Scientist: The target is the small subunit of molybdopterin converting factor from Actinomycetes, and the binder is a nanobody, numbered sequentially along its chain.

Target: MTVTVRYFAGARAAAGVDTENRDAATLDELVGQIVGDHGEKLERVLTACSFLVDGTTTRDRSLSLAPGTVVDVLPPFAGG

Starting nanobody: QVQLVESGGGLVQPGGSLRLSCAASGFTFIIEIMGWYRQAPGKQRELVARFAEGYPSLYADSVKGRFTISGDNAKNTVYLQMNSLKPEDTAVYYCNAILGDPPNPDVLYRYWGQGTQVTVSS

Backbone model:
């Protein structure tokens, strides 16, 4: 059930922490938790951010998260 | 011009070792993440390992315990130590870098190297 969240660049500044553990079953649930705890600055970053789930980019927020999964929160890449 | 230069590939027998290097240059950015991906003939490119300073490194399940990624920020270089190599590890290995620009922290830049061939065969 526990996943590790790691923040990079502007997402790290917005969250105010480098890393944290969350108890979430889907990426969507995880996003709701971190927005709820870290507030509007992180929410703005997340509207355009990239997620790497165990090193693989995803845009599917319904993706299931297994225990021990690592989720990286990144600002968007230049040039798309 | 940002460049990523891989080296260290080659032909090796099963059970052998290789050490890959990727040197990044041509930028004033900072390195947020560096990593290795691989692509075997007829297969899709897959993550092998990722390094980010200050965080534990990440590995594909298929290489855990055999491969070690490390970084030398002073040289803008990442290394992949590959031990106990198997024929299944045969692939072109690509370096990937994700760079940040502190004045513009809301955007990242992603670059790929040209690839280095690793062949594990008796």
């Amino acid at each position: 059930m526990t996943v590790t969240v790691r923040y990079f660049a502007g997402a790290r500044a917005a969250a105010g922490v480098d890393t944290e553990n969350r108890d979430a079953a889907t990426l969507d649930e995880l996003v709701g938790q971190i927005v709820g705890d870290h507030g509007e600055k992180l929410e703005r970053v997340l509207t355009a951010c990239s997620f790497l789930v165990d090193g693989t980019t995803t845009r599917d927020r319904s993706l299931s998260l297994a225990p021990g999964t690592v989720v990286d929160v990144l600002p968007p890449f230049a040039g798309g | 011009q940002v460049q990523l230069v891989e080296s260290g590939g080659g032909l090796v027998q099963p059970g052998g070792s290789l050490r890959l290097s990727c040197a990044a240059s041509g930028f004033t950015f900072i390195i947020e993440i560096m990593g290795w991906y691989r692509q075997a003939p007829g297969k899709q490119r897959e993550l092998v390992a990722r390094f980010a300073e200050g965080y534990p490194s990440l590995y594909a399940d298929s290489v855990k315990g055999r491969f070690t990624i490390s970084g030398d920020n002073a040289k803008n270089t990442v290394y992949l130590q590959m031990n106990s190599l198997k024929p299944e590890d045969t692939a072109v290995y690509y370096c990937n870098a994700i760079l940040g620009d502190p004045p513009n922290p809301d955007v990242l830049y992603r670059y790929w190297g040209q690839g280095t061939q690793v062949t594990v065969s008796s």

Where is the site?

Colleague: It spans the target's strand residues Arg6, Phe8, Asp72 and Leu74, helical Arg12, the loop at Gly55 and the tail from Pro75 to Ala78. The nanobody's CDR1 and CDR2 gather around Phe8, its framework meets Gly55, and CDR3 follows the tail. All the structures and binding effects here come from computation, not measurement.

Scientist: What happens when the nanobody changes Glu32 to Asp in CDR1, plus Ile98 to Leu, Val107 to Leu and Arg110 to His in CDR3?

Colleague: Predicted affinity falls sharply, and no reliable complex emerges. Originally, Glu32 forms a salt bridge with the target's Arg12, Ile98 and Arg110 lie against its Phe77, and Val107 meets its Ala78. Shorter Asp might miss the bridge, but no substitution can be singled out.

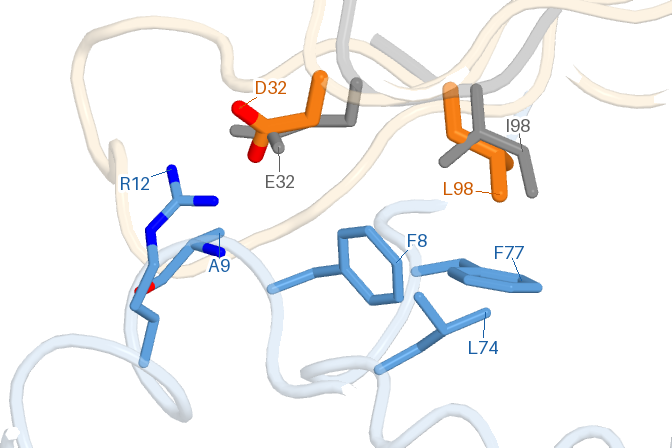
Glu32 to Asp and Ile98 to Leu, with old side chains gray, new ones orange, and target residues including Arg12 and Phe77 blue. Throughout, dashed lines are the polar contacts of just the one model drawn; the text goes by what most predictions agree on, which may be fewer bonds.

Scientist: How about Pro56 to Leu in CDR2, with Asp106 to Pro and Tyr109 to Lys in CDR3?

Colleague: This variant underperforms badly in silico, and its placement is uncertain. In the starting design, Pro56's backbone hydrogen-bonds to the target's Arg6, Asp106 only grazes the target, and Tyr109 covers its Ala78. Moving prolines could reshape both loops, though that is conjecture.

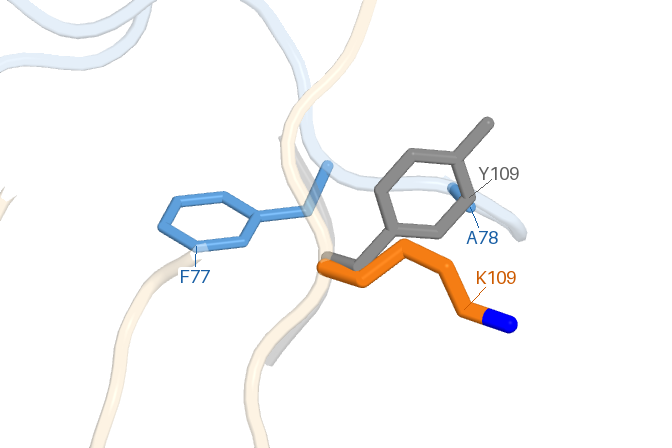
Tyr109 to Lys beside the target's Phe77 and Ala78.

Scientist: And Ile33 to Val in CDR1, Tyr55 to Phe in CDR2 and Tyr109 to Leu?

Colleague: Predicted affinity is far lower, with no dependable structure to inspect. Ile33 and Tyr55 originally touch the target's Phe8, and Tyr55 hydrogen-bonds to the backbone of its Tyr7 and Asp18. Phe lacks the hydroxyl for that, while Val and Leu offer less surface, so several losses may combine.

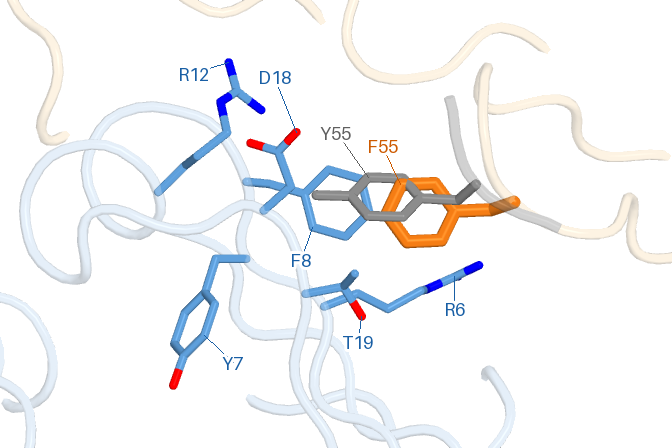
Tyr55 to Phe near the target's Tyr7, Phe8 and Asp18.

Scientist: What about Glu32 to Gln, Tyr55 to Asp, Val107 to Trp and Arg110 to Met?

Colleague: Predicted affinity drops steeply, and the nanobody finds no convincing position. The variant removes the charge paired with the target's Arg12 and the ring against its Phe8, and adds bulk by its Ala78. Their effects can't be separated, so the start remains the working design.

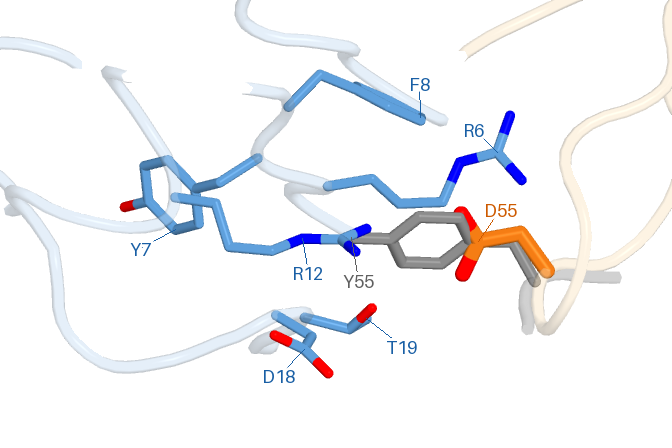
Tyr55 to Asp near the target's Arg6, Phe8 and Asp18.

Scientist: Suppose we take Pro56 to Glu, Leu58 to Ala, Leu108 to Val and Arg110 to Met.

Colleague: That outperforms the start in silico and becomes the working design. In CDR2, Glu56 keeps the backbone bond to the target's Arg6, while Ala58 gives up leucine's contacts with Arg6 and Val70. In CDR3, Val108 preserves the backbone bonds to the target's Pro76 and Ala78, Met110 still meets Phe77, and Ile98 now reaches Leu74. CDR3 may fit the hydrophobic tail more snugly, but this variant doesn't isolate a cause.

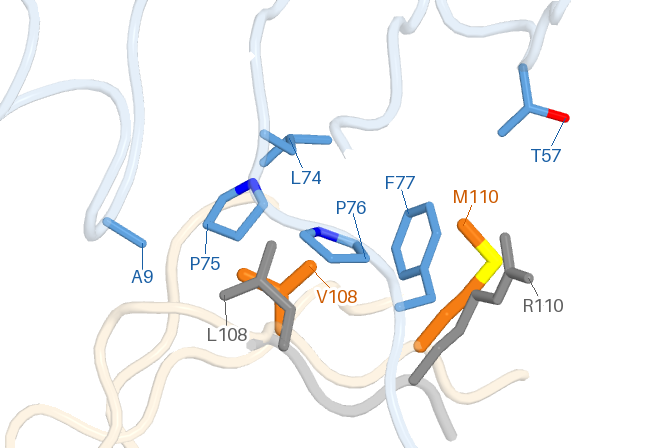
Leu108 to Val and Arg110 to Met along the target's Leu74, Pro75 and Phe77.

Scientist: What does Ile33 to Met do alone?

Colleague: Predicted affinity is essentially unchanged, so Ile33 stays. The longer Met keeps contact with the target's Phe8 and extends to its Leu52 and Asp72, while the nanobody's Val108 loses Leu74. The gains and the loss may cancel.

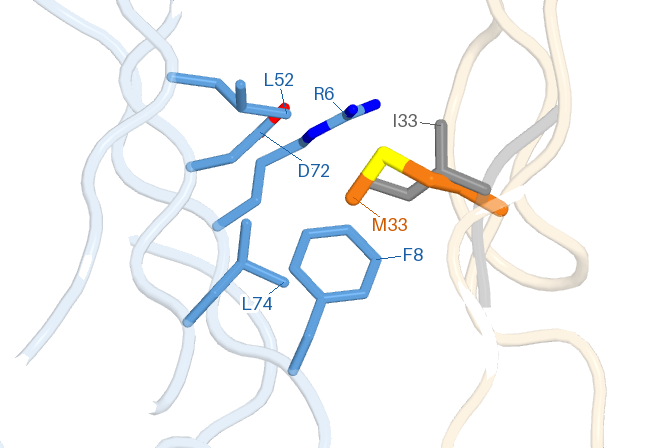
Ile33 to Met among the target's Phe8, Leu52 and Asp72.

Scientist: And Arg50 to Ser, in CDR2?

Colleague: Predicted affinity rises, and Ser50 joins the working design. Arg50 has a salt bridge to the target's Asp72 and touches Asp54 and Gly55, but its positive charge sits close to the target's Arg6. Small, neutral Ser hydrogen-bonds to Arg6 instead, and the nanobody's Tyr55 gains a hydrogen bond to Arg12. Relieving the repulsion seems worth more than the salt bridge.

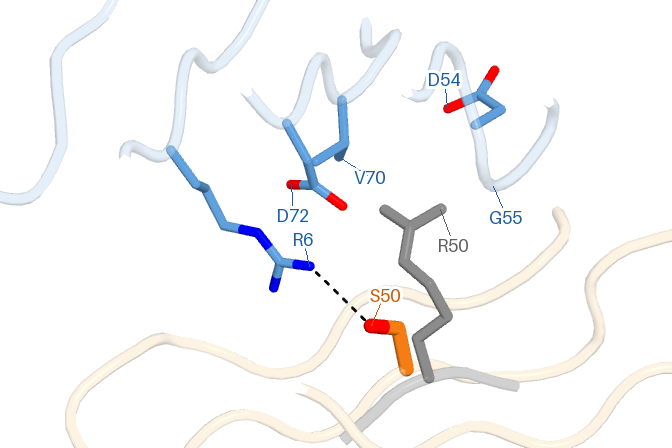
Ser replacing Arg50 near the target's Arg6 and Asp72.

Scientist: What about Tyr55 to Asp by itself?

Colleague: It underperforms the working design in silico. Tyr55 spreads across the target's Arg6, Phe8, Asp18 and Thr19, hydrogen-bonding to Arg12 and the Tyr7 backbone. Asp retains only the Arg6 contact, and the nanobody's Glu32 loses Ala9. A negative charge near arginines apparently can't replace the ring's surface and the hydroxyl's reach.

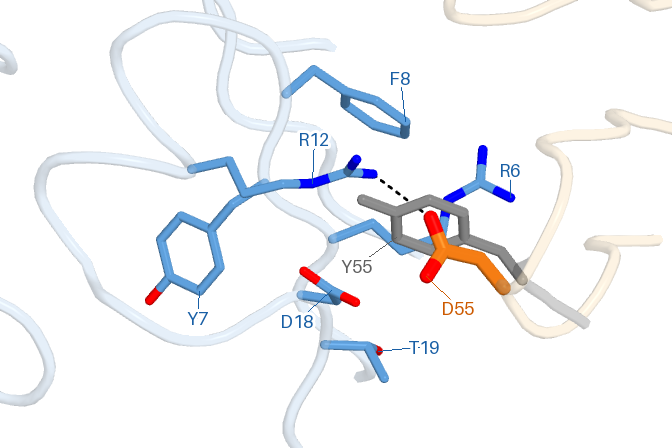
Tyr55 to Asp beside the target's Arg6, Tyr7, Phe8 and Arg12.

Scientist: Does Ile33 to Met behave differently with Ser50 present?

Colleague: Predicted affinity again holds about level, and Ile33 is kept. Here Ile already touches the target's Phe8 and Asp72, and Met does the same. Either hydrophobic shape seems acceptable.

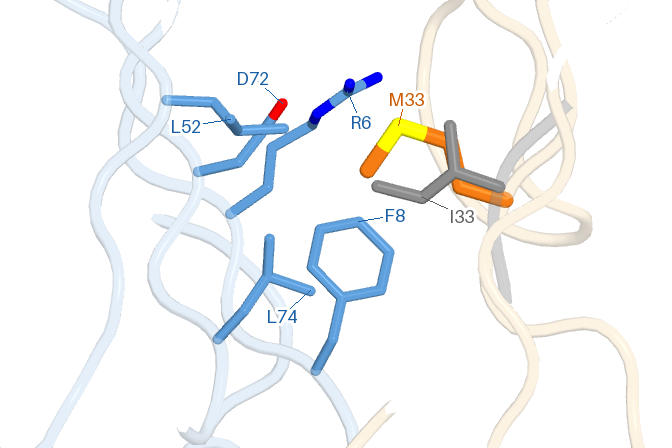
Ile33 to Met next to the target's Phe8 and Asp72.

Scientist: What if we reverse an earlier substitution, Val108 to Leu?

Colleague: Predicted affinity is lower, so Val stays. Both residues touch the target's Pro75 and Phe77 and make the same backbone bonds. Leu also reaches its Leu74, but the nanobody's Ile98 loses that contact, and Glu32 loses Phe8 and Ala9. The larger side chain may unsettle its neighbors, which suggests Val contributed to the earlier gain.

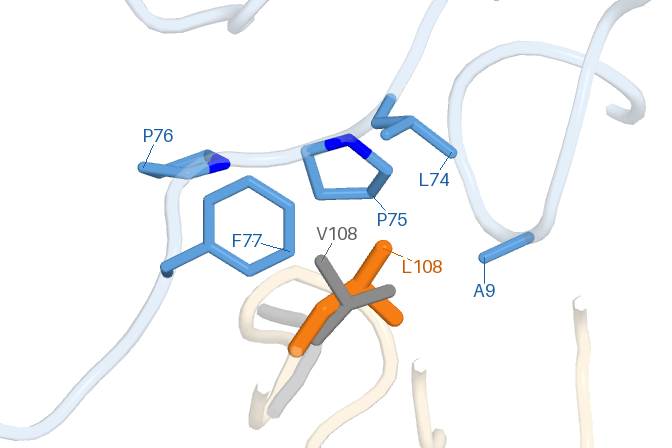
Val108 to Leu beside the target's Leu74, Pro75 and Phe77.

Scientist: Take Tyr55 to Gln, Ile98 to Gln, Pro105 to Leu and Val107 to Met.

Colleague: The variant underperforms by a wide margin in silico, with no trustworthy binding arrangement. Polar Gln replaces both the ring against the target's Phe8 and the hydrophobic contact with Leu74 and Phe77. Pro105, whose backbone bonds to the target's Gly10, and Val107, by Ala78, change too, so the cause is unresolved.

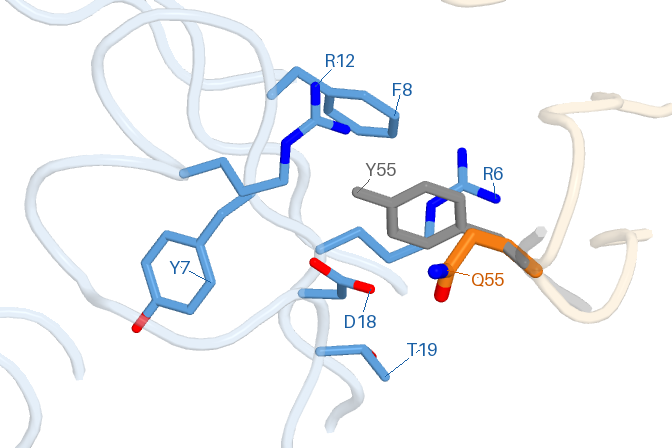
Tyr55 to Gln, overlaid on the working design's pose, near the target's Arg6, Phe8 and Arg12.

Scientist: How about Glu32 to Trp, Pro105 to Gln, Asp106 to Met and Val108 to Met?

Colleague: Predicted affinity falls a long way. Trp32 meets the target's Phe8 and Ala9 as Glu does, and position 106 stays peripheral. Gln105 loses the backbone bond to Gly10. Met108 reaches the target's Leu74 while Ile98 loses it, echoing Leu108. Crowding and a looser CDR3 are plausible, though the contacts hardly explain so large a drop.

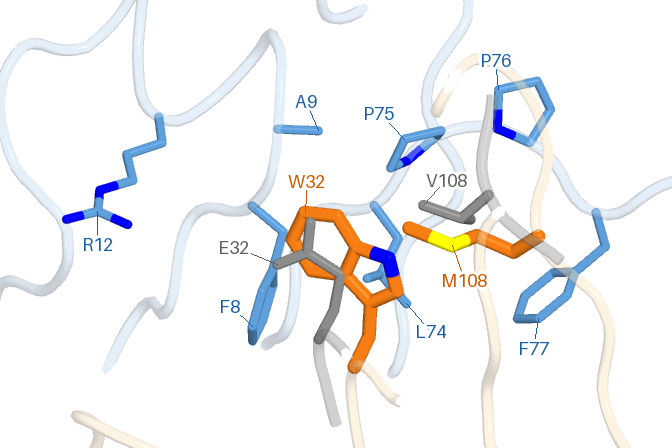
Val108 to Met and Glu32 to Trp, with the target's Phe8, Ala9, Leu74 and Phe77.

Scientist: And Ser50 to Arg, Ala58 to Ile, Asn104 to Ser in CDR3 and Val108 to Leu?

Colleague: Predicted affinity is lower than the working design's. Ile58 adds contact with the target's Arg6 and Val70, Ser104 brushes Ala9, Gly10 and Ala13, and Leu108 reaches Leu74. Arg50 regains the Asp72 salt bridge but also the like charge by Arg6, and the nanobody's Glu32 loses Phe8. Arg50 and Leu108 each fare worse in single comparisons, making them likely contributors.

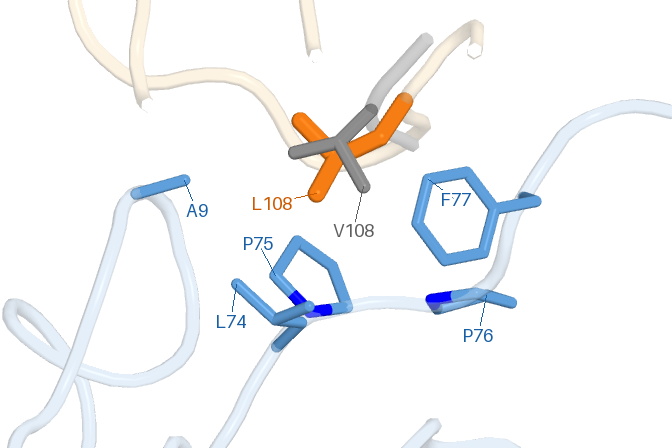
Val108 to Leu against the target's Leu74, Pro75 and Phe77.

Scientist: What about Ser50 to Arg and Val108 to Leu with Tyr55 to Phe?

Colleague: This one underperforms heavily in silico. Arg50 again sits by the target's Arg6, and Leu108 by its Leu74. Phe55 keeps contact with Arg6 and Phe8 but loses Asp18, Thr19 and the hydrogen bonds to Tyr7 and Arg12. The steeper fall hints that the hydroxyl matters, though the two variants also differ at positions 58 and 104.

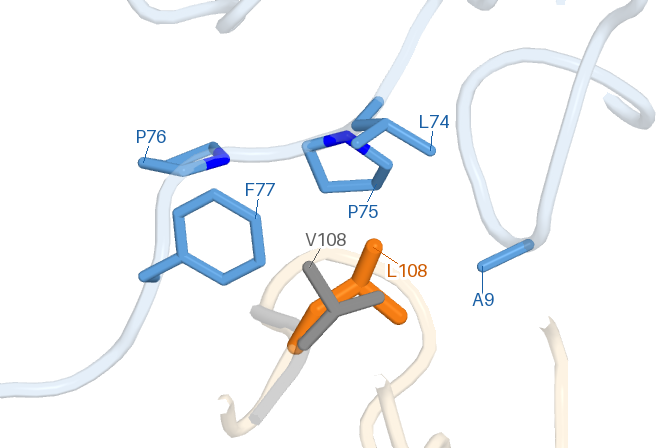
Val108 to Leu, with the target's Leu74 through Phe77.

Scientist: And Glu32 to Met, Ile33 to Met and Asn104 to Gly?

Colleague: Predicted affinity is higher, making this the working design. Met32 keeps the target's Phe8 but not Ala9, Met33 matches isoleucine's contacts, and Gly104, like Asn, has no lasting partner. The nanobody's Tyr55 even loses Arg12 and Thr19, and Pro105 its bond to Gly10, so contacts don't explain the gain. Met33 alone makes little difference; perhaps uncharged Met32 suits Phe8, or Gly104 eases the loop.

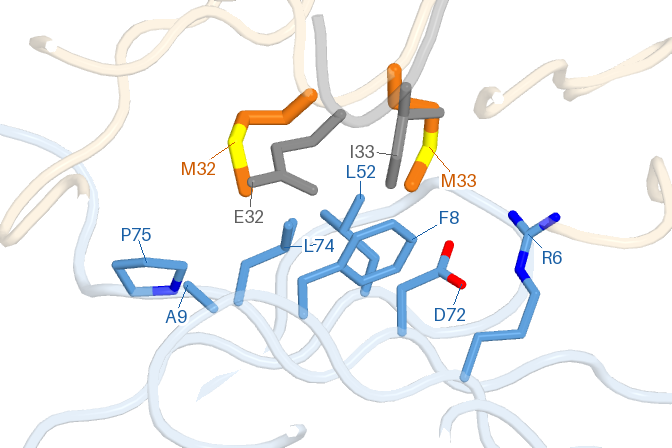
Ile33 to Met and Glu32 to Met around the target's Phe8, Ala9 and Asp72.

Scientist: What about Ser57 to Met in CDR2, Ile98 to Ser, Val108 to Ile and Tyr109 to Arg?

Colleague: Predicted affinity plunges, and no credible complex forms, so none is kept. Ser57 only skims the target's Arg6, but the other positions line its tail. Small, polar Ser98 would probably leave Leu74 and Phe77 less covered, though the other substitutions may matter as much.

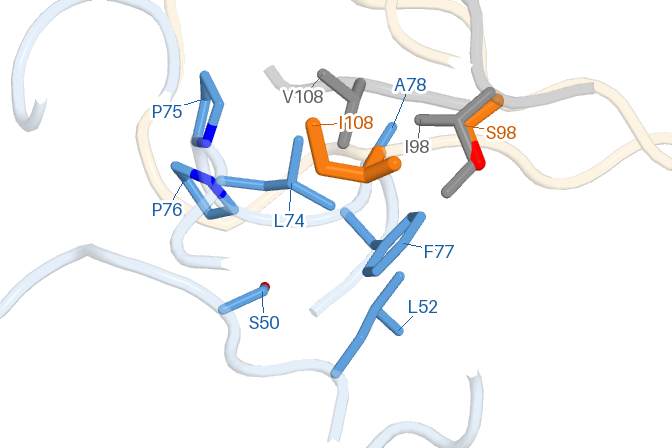
Val108 to Ile and Ile98 to Ser, overlaid on the working design's pose, near the target's Leu74 and Phe77.

Scientist: Which design comes out best overall?

Colleague: The one carrying Met32, Met33, Ser50, Glu56, Ala58, Gly104, Val108 and Met110. Its predicted affinity is far higher than the start's, and its interface is modelled with confidence.

Its sequence is: QVQLVESGGGLVQPGGSLRLSCAASGFTFIIMMMGWYRQAPGKQRELVASFAEGYESAYADSVKGRFTISGDNAKNTVYLQMNSLKPEDTAVYYCNAILGDPPGPDVVYMYWGQGTQVTVSS

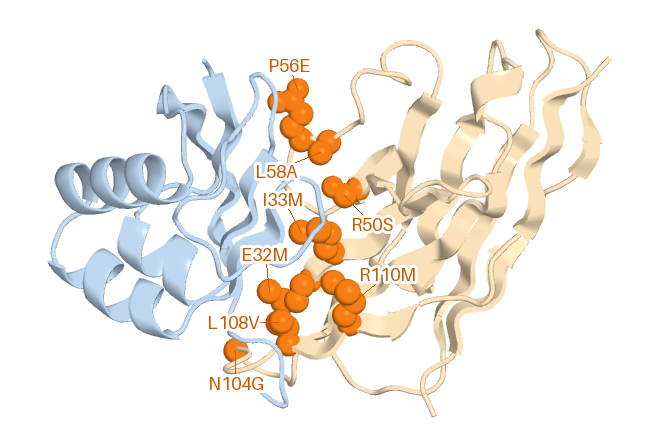
The final complex, target pale blue and nanobody pale orange, with side chains that differ from the start as orange spheres.

Scientist: So what does this target want from a binder?

Colleague: Around the target's Phe8, the predictions favor Tyr at nanobody position 55, with its ring and its hydrogen bond to the Tyr7 backbone, and Ile or Met at 33. Met also fits at 32. By the target's Arg6, they favor small, neutral Ser50, alongside a backbone bond from position 56. Framework Tyr37 and Leu47 meet the target's Gly55 loop.

Along the target's tail, they favor compact Val108, its backbone bonded to Pro76 and Ala78. Ile98 and Met110 cover Phe77, and Val107 and Tyr109 cover Ala78, though none of those is tested alone.

They disfavor Arg at 50 despite its salt bridge, Asp at 55 and Leu at 108. With less certainty, they also argue against longer side chains generally at 108, losing the hydroxyl at 55 and polar residues at 98.